# Designing a nanobody against ribonuclease VapC

The target is VapC, a ribonuclease from Actinomycetota.

Target sequence: MTTAAQTRPVLVDTNVASYMLVRSGEQRALWSEHLLGRVLVIAVQTRVELLALPLTNNWGERKANRLVETLEGLPVVPVDVEVQQRYVALSAWGRRTGHAIGQPAQVADRWIAATALAHDLELATQDGHFDGIPDLKRLPAV

Starting nanobody: QVQLQESGGGLVQAGGSLRLSCAASGNTFNLFIMGWYRQAPGKEREFVAAITIKGITKYADSVKGRFTISRDNAKNTVYLQMNSLKPEDTAVYYCASGAGIYWGQGTQVTVSS

The predicted pose of the binder on its target:
């Protein structure tokens, strides 16, 4: 039973968002059950990655329009000063400690983690790059 | 686009019952999760009940045992049976799909003492 966190949104990373909003099948069913009763939000990074899918995968017009319409209803956490400050801190911390989140290749995940930290949001993800980040609240894995 | 239309709200005395309905139209993609939330004046919107397309349910502690969520997948309709109503249940009840991506306009439920 989850009581205190029920009213706060859950930040979903790009993969979880893709399962819930774009793809169908077993993963959508599993994540639907895990997120039951929660309201979702995404980072700007995730929104941009999802909006790119129709262009990079040459989708037909109907499929592309459905995604765009769905994303218009999905709240996006903006990149405000607090998110920027957490991003900078994560970059420095990750490089100092050798954590994956500080690596140049992990810019996308760093923005997502910074968003969760800045707004004290639980993060729904299956990605191990988020493991061990101080103060980052994780929704239990599937 | 998904459109959600609630019905069944109204005024009822404490201890009474109401059944809310929410008919969904549009892309079944967003109907995997359907649910009910409520908002009383001056308060934040709170979770009431949700159901997956496979029939797995979840309830807020405050309504467990009194409210029952169900769905008819052939009709794309979700129901909320509300029994043993209390004045504290007074709120606008909103139907939602896709874990809060789409929302209905809401239906008023008023429970008088």
């Amino acid at each position: 039973m989850t009581t205190a966190a029920q009213t706060r949104p859950v930040l979903v990373d790009t993969n979880v968002a893709s399962y819930m909003l774009v793809r169908s099948g077993e993963q959508r069913a599993l994540w639907s059950e895990h997120l039951l009763g929660r309201v979702l939000v995404i980072a700007v990074q995730t929104r941009v990655e999802l909006l790119a899918l129709p262009l990079t995968n040459n989708w037909g017009e109907r499929k592309a329009n459905r995604l765009v319409e769905t994303l218009e209803g999905l709240p996006v956490v903006p990149v405000d000063v607090e998110v920027q400050q957490r991003y900078v801190a994560l970059s420095a911390w990750g490089r100092r400690t050798g954590h994956a989140i500080g690596q140049p290749a992990q810019v996308a995940d760093r923005w997502i983690a910074a968003t969760a930290l800045a707004h004290d949001l639980e993060l729904a993800t299956q990605d191990g790059h988020f493991d061990g980040i101080p103060d980052l609240k994780r929704l239990p894995a599937v | 686009q998904v459109q959600l239309q609630e019905s069944g709200g109204g005024l009822v005395q404490a201890g009474g019952s109401l059944r809310l309905s929410c008919a969904a139209s549009g892309n079944t993609f967003n109907l995997f999760i359907m649910g009910w939330y409520r908002q009383a004046p001056g308060k934040e919107r709170e979770f009431v009940a949700a159901i997956t397309i496979k029939g797995i349910t979840k309830y807020a502690d405050s309504v467990k045992g009194r409210f029952t969520i169900s769905r008819d997948n052939a009709k794309n309709t979700v129901y909320l049976q509300m029994n043993s109503l209390k004045p504290e249940d007074t709120a606008v009840y909103y139907c939602a799909s896709g874990a809060g991506i789409y929302w209905g306009q809401g239906t008023q439920v008023t429970v008088s003492s």

The site on VapC runs from helical residues L21, R28, S32 and E33, through a loop carrying L36 and G37, into a strand containing V39 and L40. Target T70, G73 and L74 form a neighbouring patch. Numbering is sequential along each chain and follows no antibody scheme.

Every structure and outcome here is computed, and none has been measured. Each round mutates the best design so far, called the parent sequence, and is judged against it.

## K54->V + A99->M

Binder K54 in CDR2 only grazes target A29, while A99 in CDR3 rests against target L40 and shares a backbone hydrogen bond with it. What happens with valine and methionine in their places?

The pair is predicted to be deleterious, so the parent sequence stays. No reliable pose emerges to show new contacts, though the longer methionine may crowd the backbone pairing.

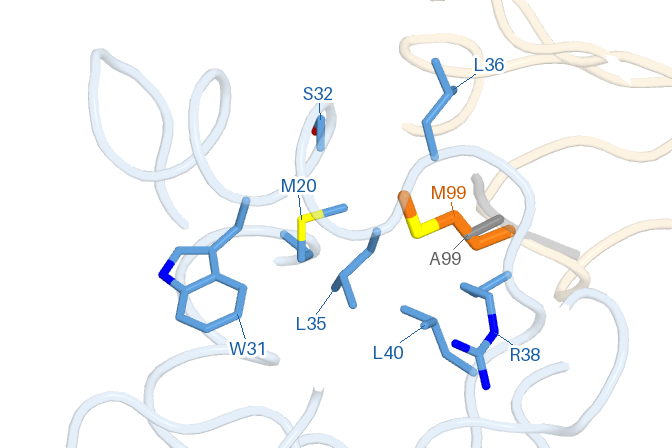
A99->M near target M20, L35 and L40, with the old side chain gray, the new one orange and target residues blue. Each close-up shows one of several predicted models, with close polar atoms joined by dashes; the text counts only contacts that most of the models share.

## K58->R + I101->P

Binder K58 lies against target L36 and hydrogen-bonds to its backbone, while I101 covers target T70, G73 and L74. How do arginine and proline compare?

They bring a large predicted loss and are dropped. The placement becomes uncertain. Arginine keeps the positive charge, but proline restricts the backbone and could distort CDR3. This round alone cannot separate their effects.

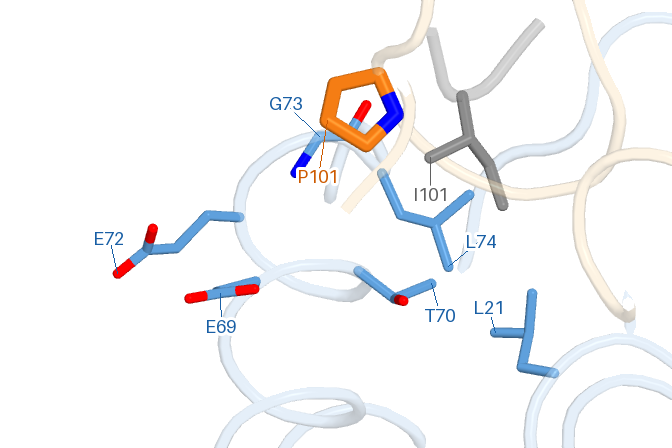
I101->P, laid onto the parent's pose, near target T70, G73 and L74.

## F29->D + A99->G

In CDR1, binder F29 contacts target L21 and V22, and its backbone hydrogen-bonds to target R28. Binder A99 pairs with target L40. Do smaller residues suit these spots?

This combination is predicted to be strongly deleterious and is discarded, with no dependable pose. Aspartate may be costly beside nonpolar side chains, and glycine may loosen CDR3.

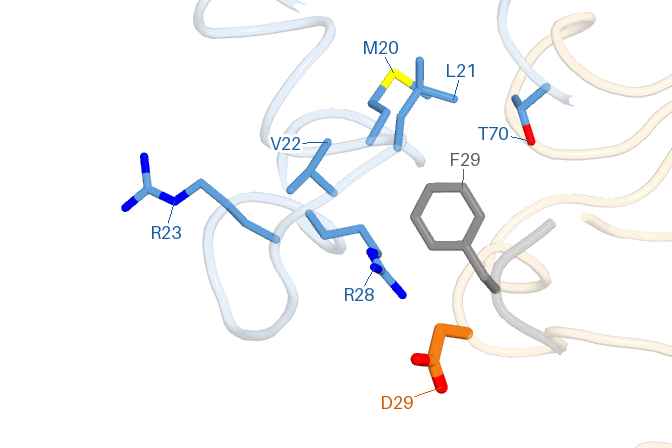
F29->D beside target L21, V22 and R28.

## I51->W + G100->F

Binder I51 hardly reaches target L36, and G100 only brushes target V39. What does aromatic bulk do here?

A large predicted loss follows, leaving the parent sequence in place. New contacts cannot be assigned. Light contact need not mean spare room: position 51 usually faces a nanobody's core, and glycine permits backbone shapes that phenylalanine resists.

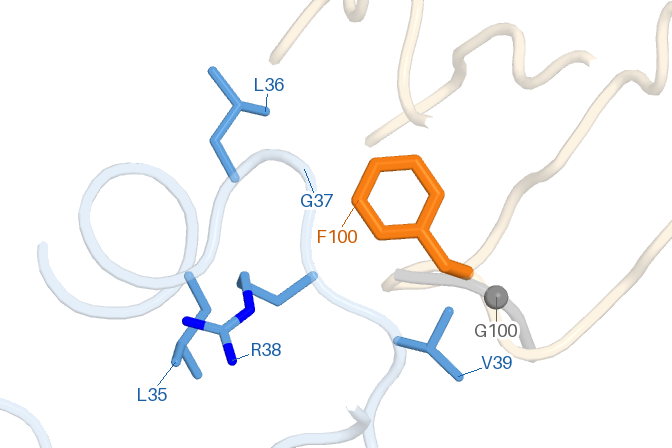
G100->F near target L36, G37, R38 and V39.

## F29->D + I101->Q

Binder F29 meets target L21 and V22, and I101 meets the patch around target G73. Can polar side chains take over?

The mutations are predicted to be highly deleterious and are not kept. The model finds no convincing arrangement, perhaps because aspartate and glutamine give up favorable interactions with water when pressed against nonpolar surfaces.

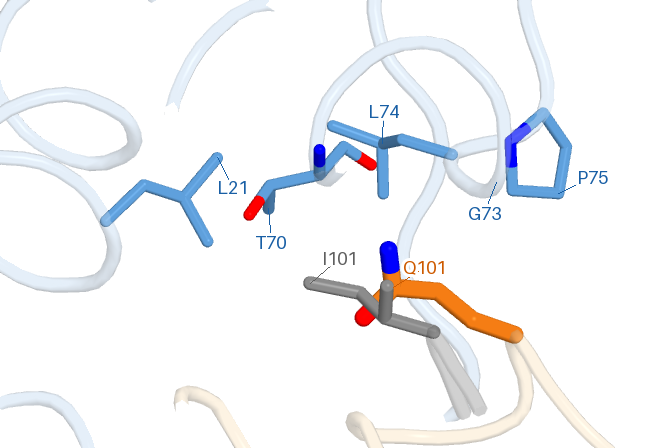
I101->Q near target T70, G73 and L74.

## I33->D + T57->R

Binder I33 sits against target S32 and L36, while T57 skims that same leucine. How does adding a charge at each position play out?

The predicted loss is large, and the parent sequence stands. There is no trustworthy pose to inspect, but either charge could be poorly accommodated beside target L36.

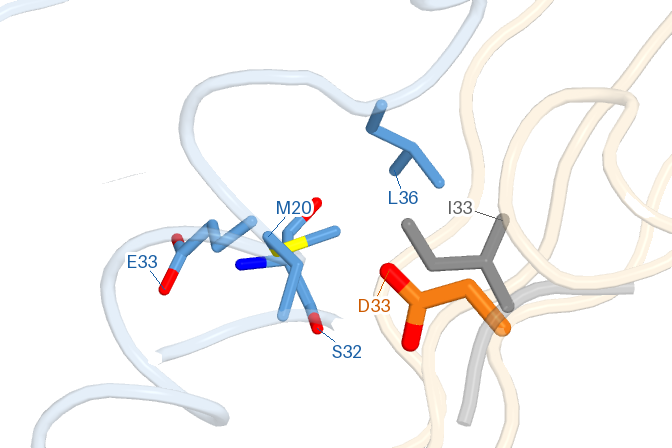
I33->D, overlaid on the parent's pose, near target S32, E33 and L36.

## F32->I + K58->R

Binder F32 leans on target R28, and K58 touches target L36 while bonding to its backbone. What comes of trading the ring for isoleucine and the lysine for arginine?

This pair is predicted to be beneficial and becomes the parent sequence. Binder I32 still contacts target R28, and R58 keeps both the packing and the hydrogen bond at target L36, so the contacts do not explain the gain. Arginine's acceptance here does suggest that proline was the trouble in K58->R + I101->P.

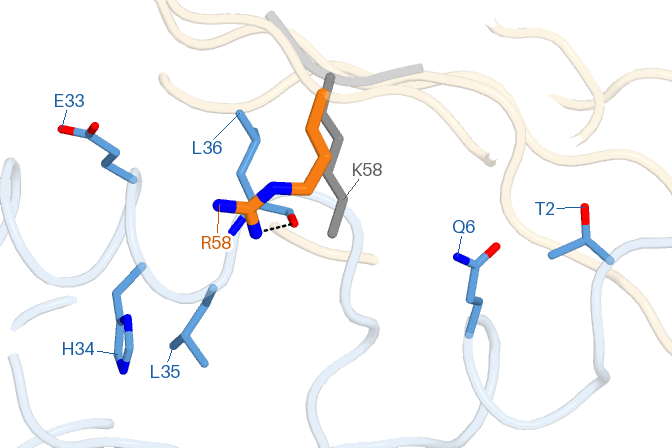
K58->R near target Q6, E33 and L36.

## F29->Y + Y102->F

Binder F29 now nestles among target M20, L21, V22 and R28, while Y102 lightly touches target E69 and T70. Does it matter which ring carries a hydroxyl?

The exchange is predicted to be strongly deleterious and is set aside. Its pose is unresolved. A hydroxyl at binder position 29 might lack room or a bonding partner, although the one removed from 102 could also matter.

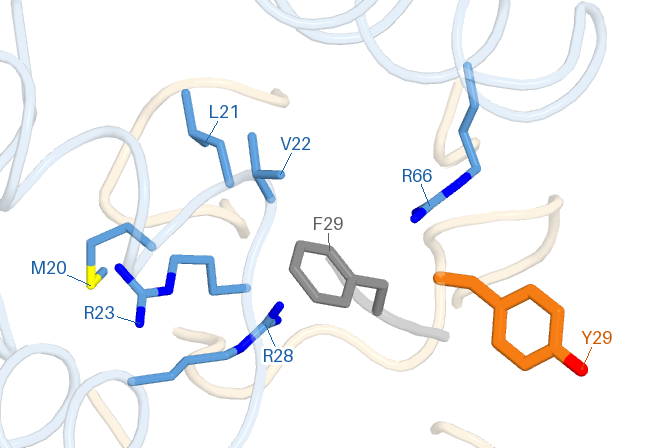
F29->Y, placed on the parent's pose, among target M20, L21, V22 and R28.

## I33->E + G100->D

Binder I33 contacts target S32 and L36, and G100 lies at the edge of target V39. How do acidic residues fare?

They produce a large predicted loss, and neither is carried forward. No clear binding geometry remains. As with aspartate earlier, a carboxylate at binder position 33 may be shielded from water by target L36, and replacing glycine may strain CDR3.

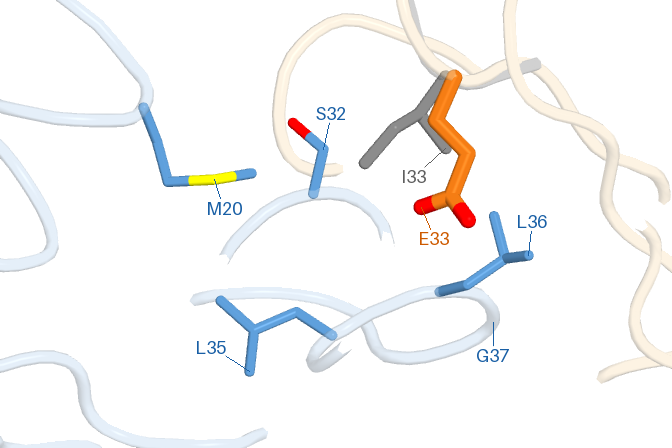
I33->E, laid onto the parent's pose, near target S32, L35 and L36.

## I51->F + I56->P

Within CDR2, binder I51 makes marginal contact with target L36, and I56 rests on target E33. What do phenylalanine and proline do to this loop?

Together they are predicted to be severely deleterious, so the parent sequence is retained. Without a reliable pose the cause is conjecture, but inward-facing bulk or a constrained backbone could reshape CDR2.

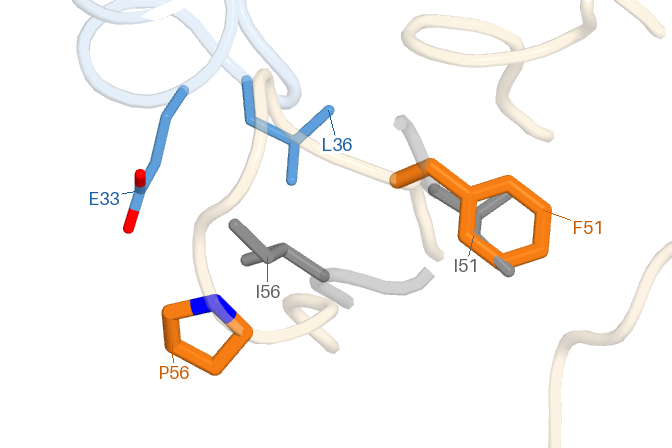
I51->F + I56->P, overlaid on the parent's pose, with target E33 and L36.

## F29->A + A50->W

Binder F29 spans target M20, L21, V22 and R28, whereas A50 abuts target L36. Can the interface give up a ring in one place and take one in another?

The result is a large predicted loss, and the variant is dropped. Its contacts are uncertain. Alanine probably leaves much of the helical patch uncovered, while tryptophan may collide with target L36.

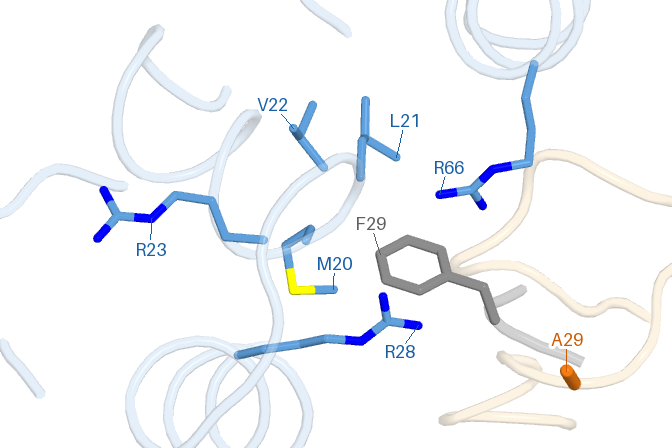
F29->A, placed on the parent's pose, near target M20, L21, V22 and R28.

## I32->L + I33->T

Binder I32 touches target R28, and its neighbour I33 touches target S32 and L36. What follows from moving the branch in one side chain and making the other smaller and more polar?

A predicted gain follows, and both mutations join the parent sequence. Binder L32 reaches target S32 as well as R28, while T33 preserves the contacts with target S32 and L36. Leucine may fit the helix better, and threonine keeps isoleucine's branching without the charge of aspartate or glutamate. Neither can be credited alone.

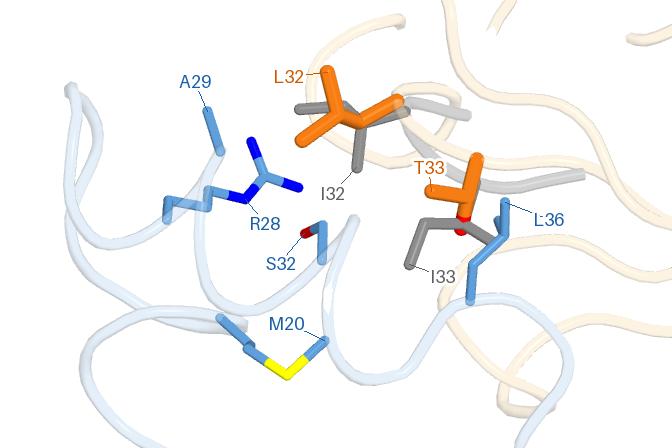
I32->L + I33->T beside target R28, S32 and L36.

## A50->Y + R58->Y

Binder A50 and R58 both press on target L36, with the arginine also hydrogen-bonding to its backbone. Would tyrosines suit this leucine?

They are predicted to be strongly deleterious and are rejected. The complex has no well-defined pose. Tyrosine may be too large at binder position 50, and at 58 it may be unable to reproduce the hydrogen bond made by flexible lysine or arginine.

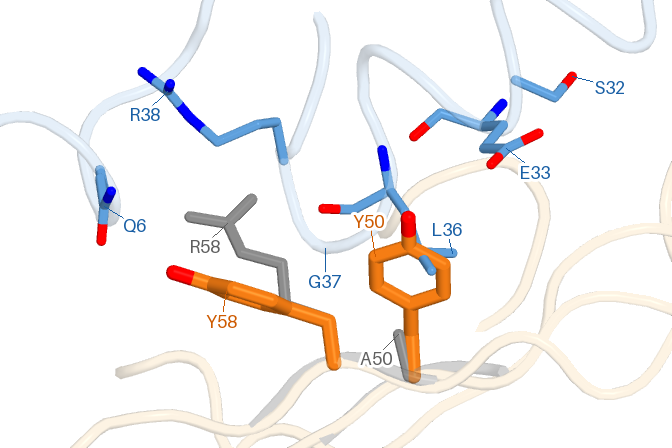
A50->Y + R58->Y, laid onto the parent's pose, near target E33, L36 and G37.

## F29->Y + I56->T

In the current parent sequence, binder F29 contacts target L21 and R28, and I56 contacts target E33. What is the effect of a hydroxyl at each position?

The predicted loss is large, so neither stays, and new contacts cannot be read with confidence. Tyrosine may again fit poorly, while threonine offers less nonpolar surface to the carbon stem of target E33.

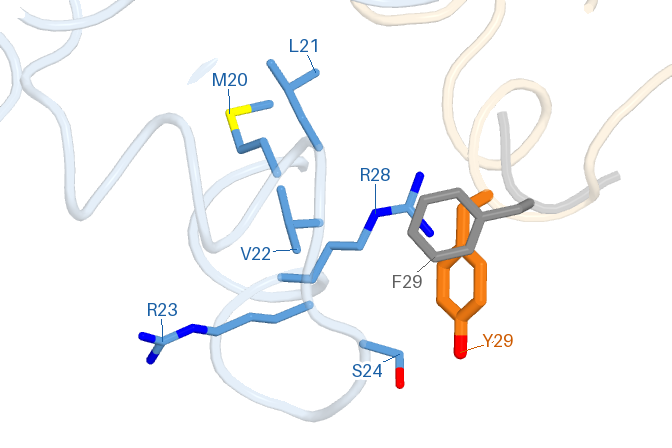
F29->Y, overlaid on the parent's pose, near target L21, V22 and R28.

## A50->I + Y102->N

Binder A50 sits against target L36, and Y102 just reaches target T70. How does the design respond to enlarging the first and shrinking the second?

The pair is predicted to be highly deleterious and is left behind, without a credible pose. Isoleucine suits leucine chemically, so the losses with tryptophan, tyrosine and now isoleucine suggest limited space at binder position 50. Each, however, comes with a second mutation.

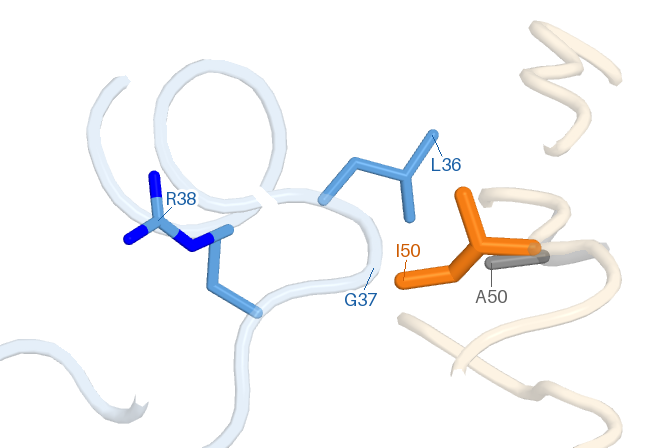
A50->I, placed on the parent's pose, beside target L36, G37 and R38.

## I56->S + I101->N

Binder I56 lies along target E33, and I101 against target G73 and L74. Can small polar residues serve in place of these isoleucines?

A large predicted loss leaves the parent sequence unchanged. The nanobody cannot be placed reliably, plausibly because it loses nonpolar contact in CDR2 and CDR3 at once.

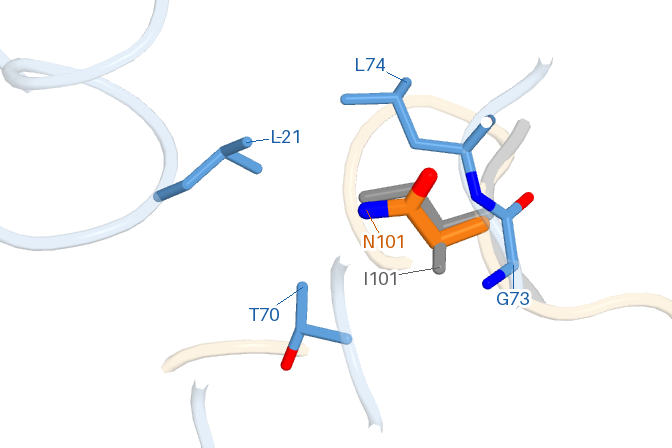
I101->N, laid onto the parent's pose, near target T70, G73 and L74.

## N27->D + I56->H

Binder N27 now only skirts target R66, while I56 remains on target E33. What happens with an acid near the arginine and a histidine near the glutamate?

These mutations are predicted to be strongly deleterious and are not adopted. No settled pose supports a new charge pairing. Exposed salt bridges often contribute little, and histidine, mostly uncharged at neutral pH, may fit less well than isoleucine.

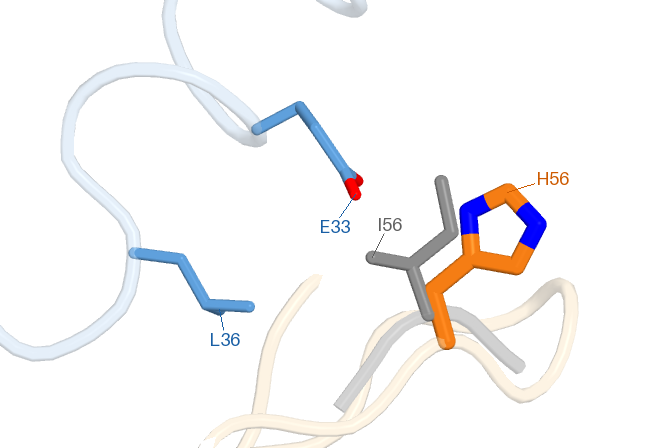
I56->H beside target E33 and L36.

## F29->Y + I51->H

Binder F29 rests on target L21 and R28, with a hydrogen bond from its backbone to the latter, and I51 scarcely meets target L36. Are polar rings suitable here?

The outcome is a large predicted loss, and the parent sequence is kept. The pose is again indeterminate. Every pairing with F29->Y loses, which casts suspicion on the hydroxyl, though histidine could also disturb the nanobody's core.

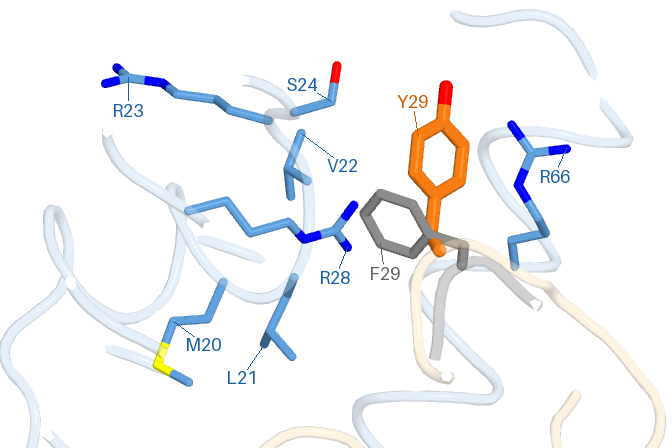
F29->Y near target L21, V22, R28 and R66.

## The resulting design

The best design carries F32->L + I33->T + K58->R, together a large predicted gain over the start. Its interface is modelled with moderate confidence.

Final sequence: QVQLQESGGGLVQAGGSLRLSCAASGNTFNLLTMGWYRQAPGKEREFVAAITIKGITRYADSVKGRFTISRDNAKNTVYLQMNSLKPEDTAVYYCASGAGIYWGQGTQVTVSS

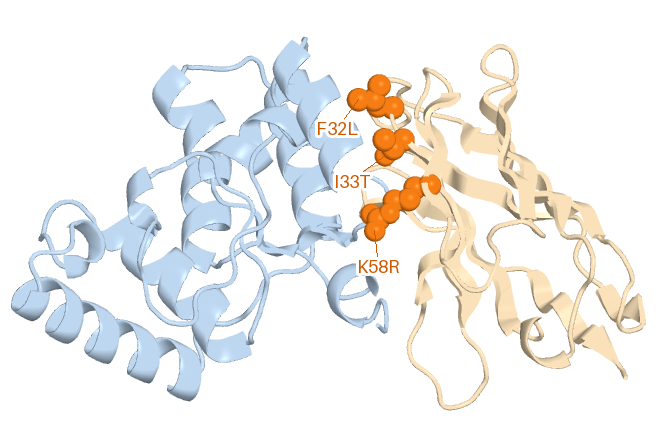
The whole final complex, with the target pale blue, the binder pale orange and the side chains changed by F32->L + I33->T + K58->R as orange spheres.

## What VapC wants from a binder

Because the mutations come in pairs, preferences at single positions are inferences. Around target L36, the predictions favor compact, uncharged binder residues, namely T33, A50 and T52, with the long R58 reaching the leucine's backbone. Along the target's helices they favor nonpolar binder side chains: F29 against L21 and R28, L32 against R28 and S32, I56 against E33, and I101 against G73 and the adjoining L74.

At the target's strand, binder A99 pairs backbone to backbone with L40. The nanobody's aromatic framework residues, never varied here, complete the surface: Y37 and W103 contact target V39, F47 meets target G37, and Y37 also hydrogen-bonds to that glycine's backbone.

On the binder, the predictions argue against acids at 33, bulk at 50 or 51, replacements for F29, A99 or G100, and proline or polar residues at 56 and 101. They favor modest changes of shape that preserve the existing packing and backbone hydrogen bonds.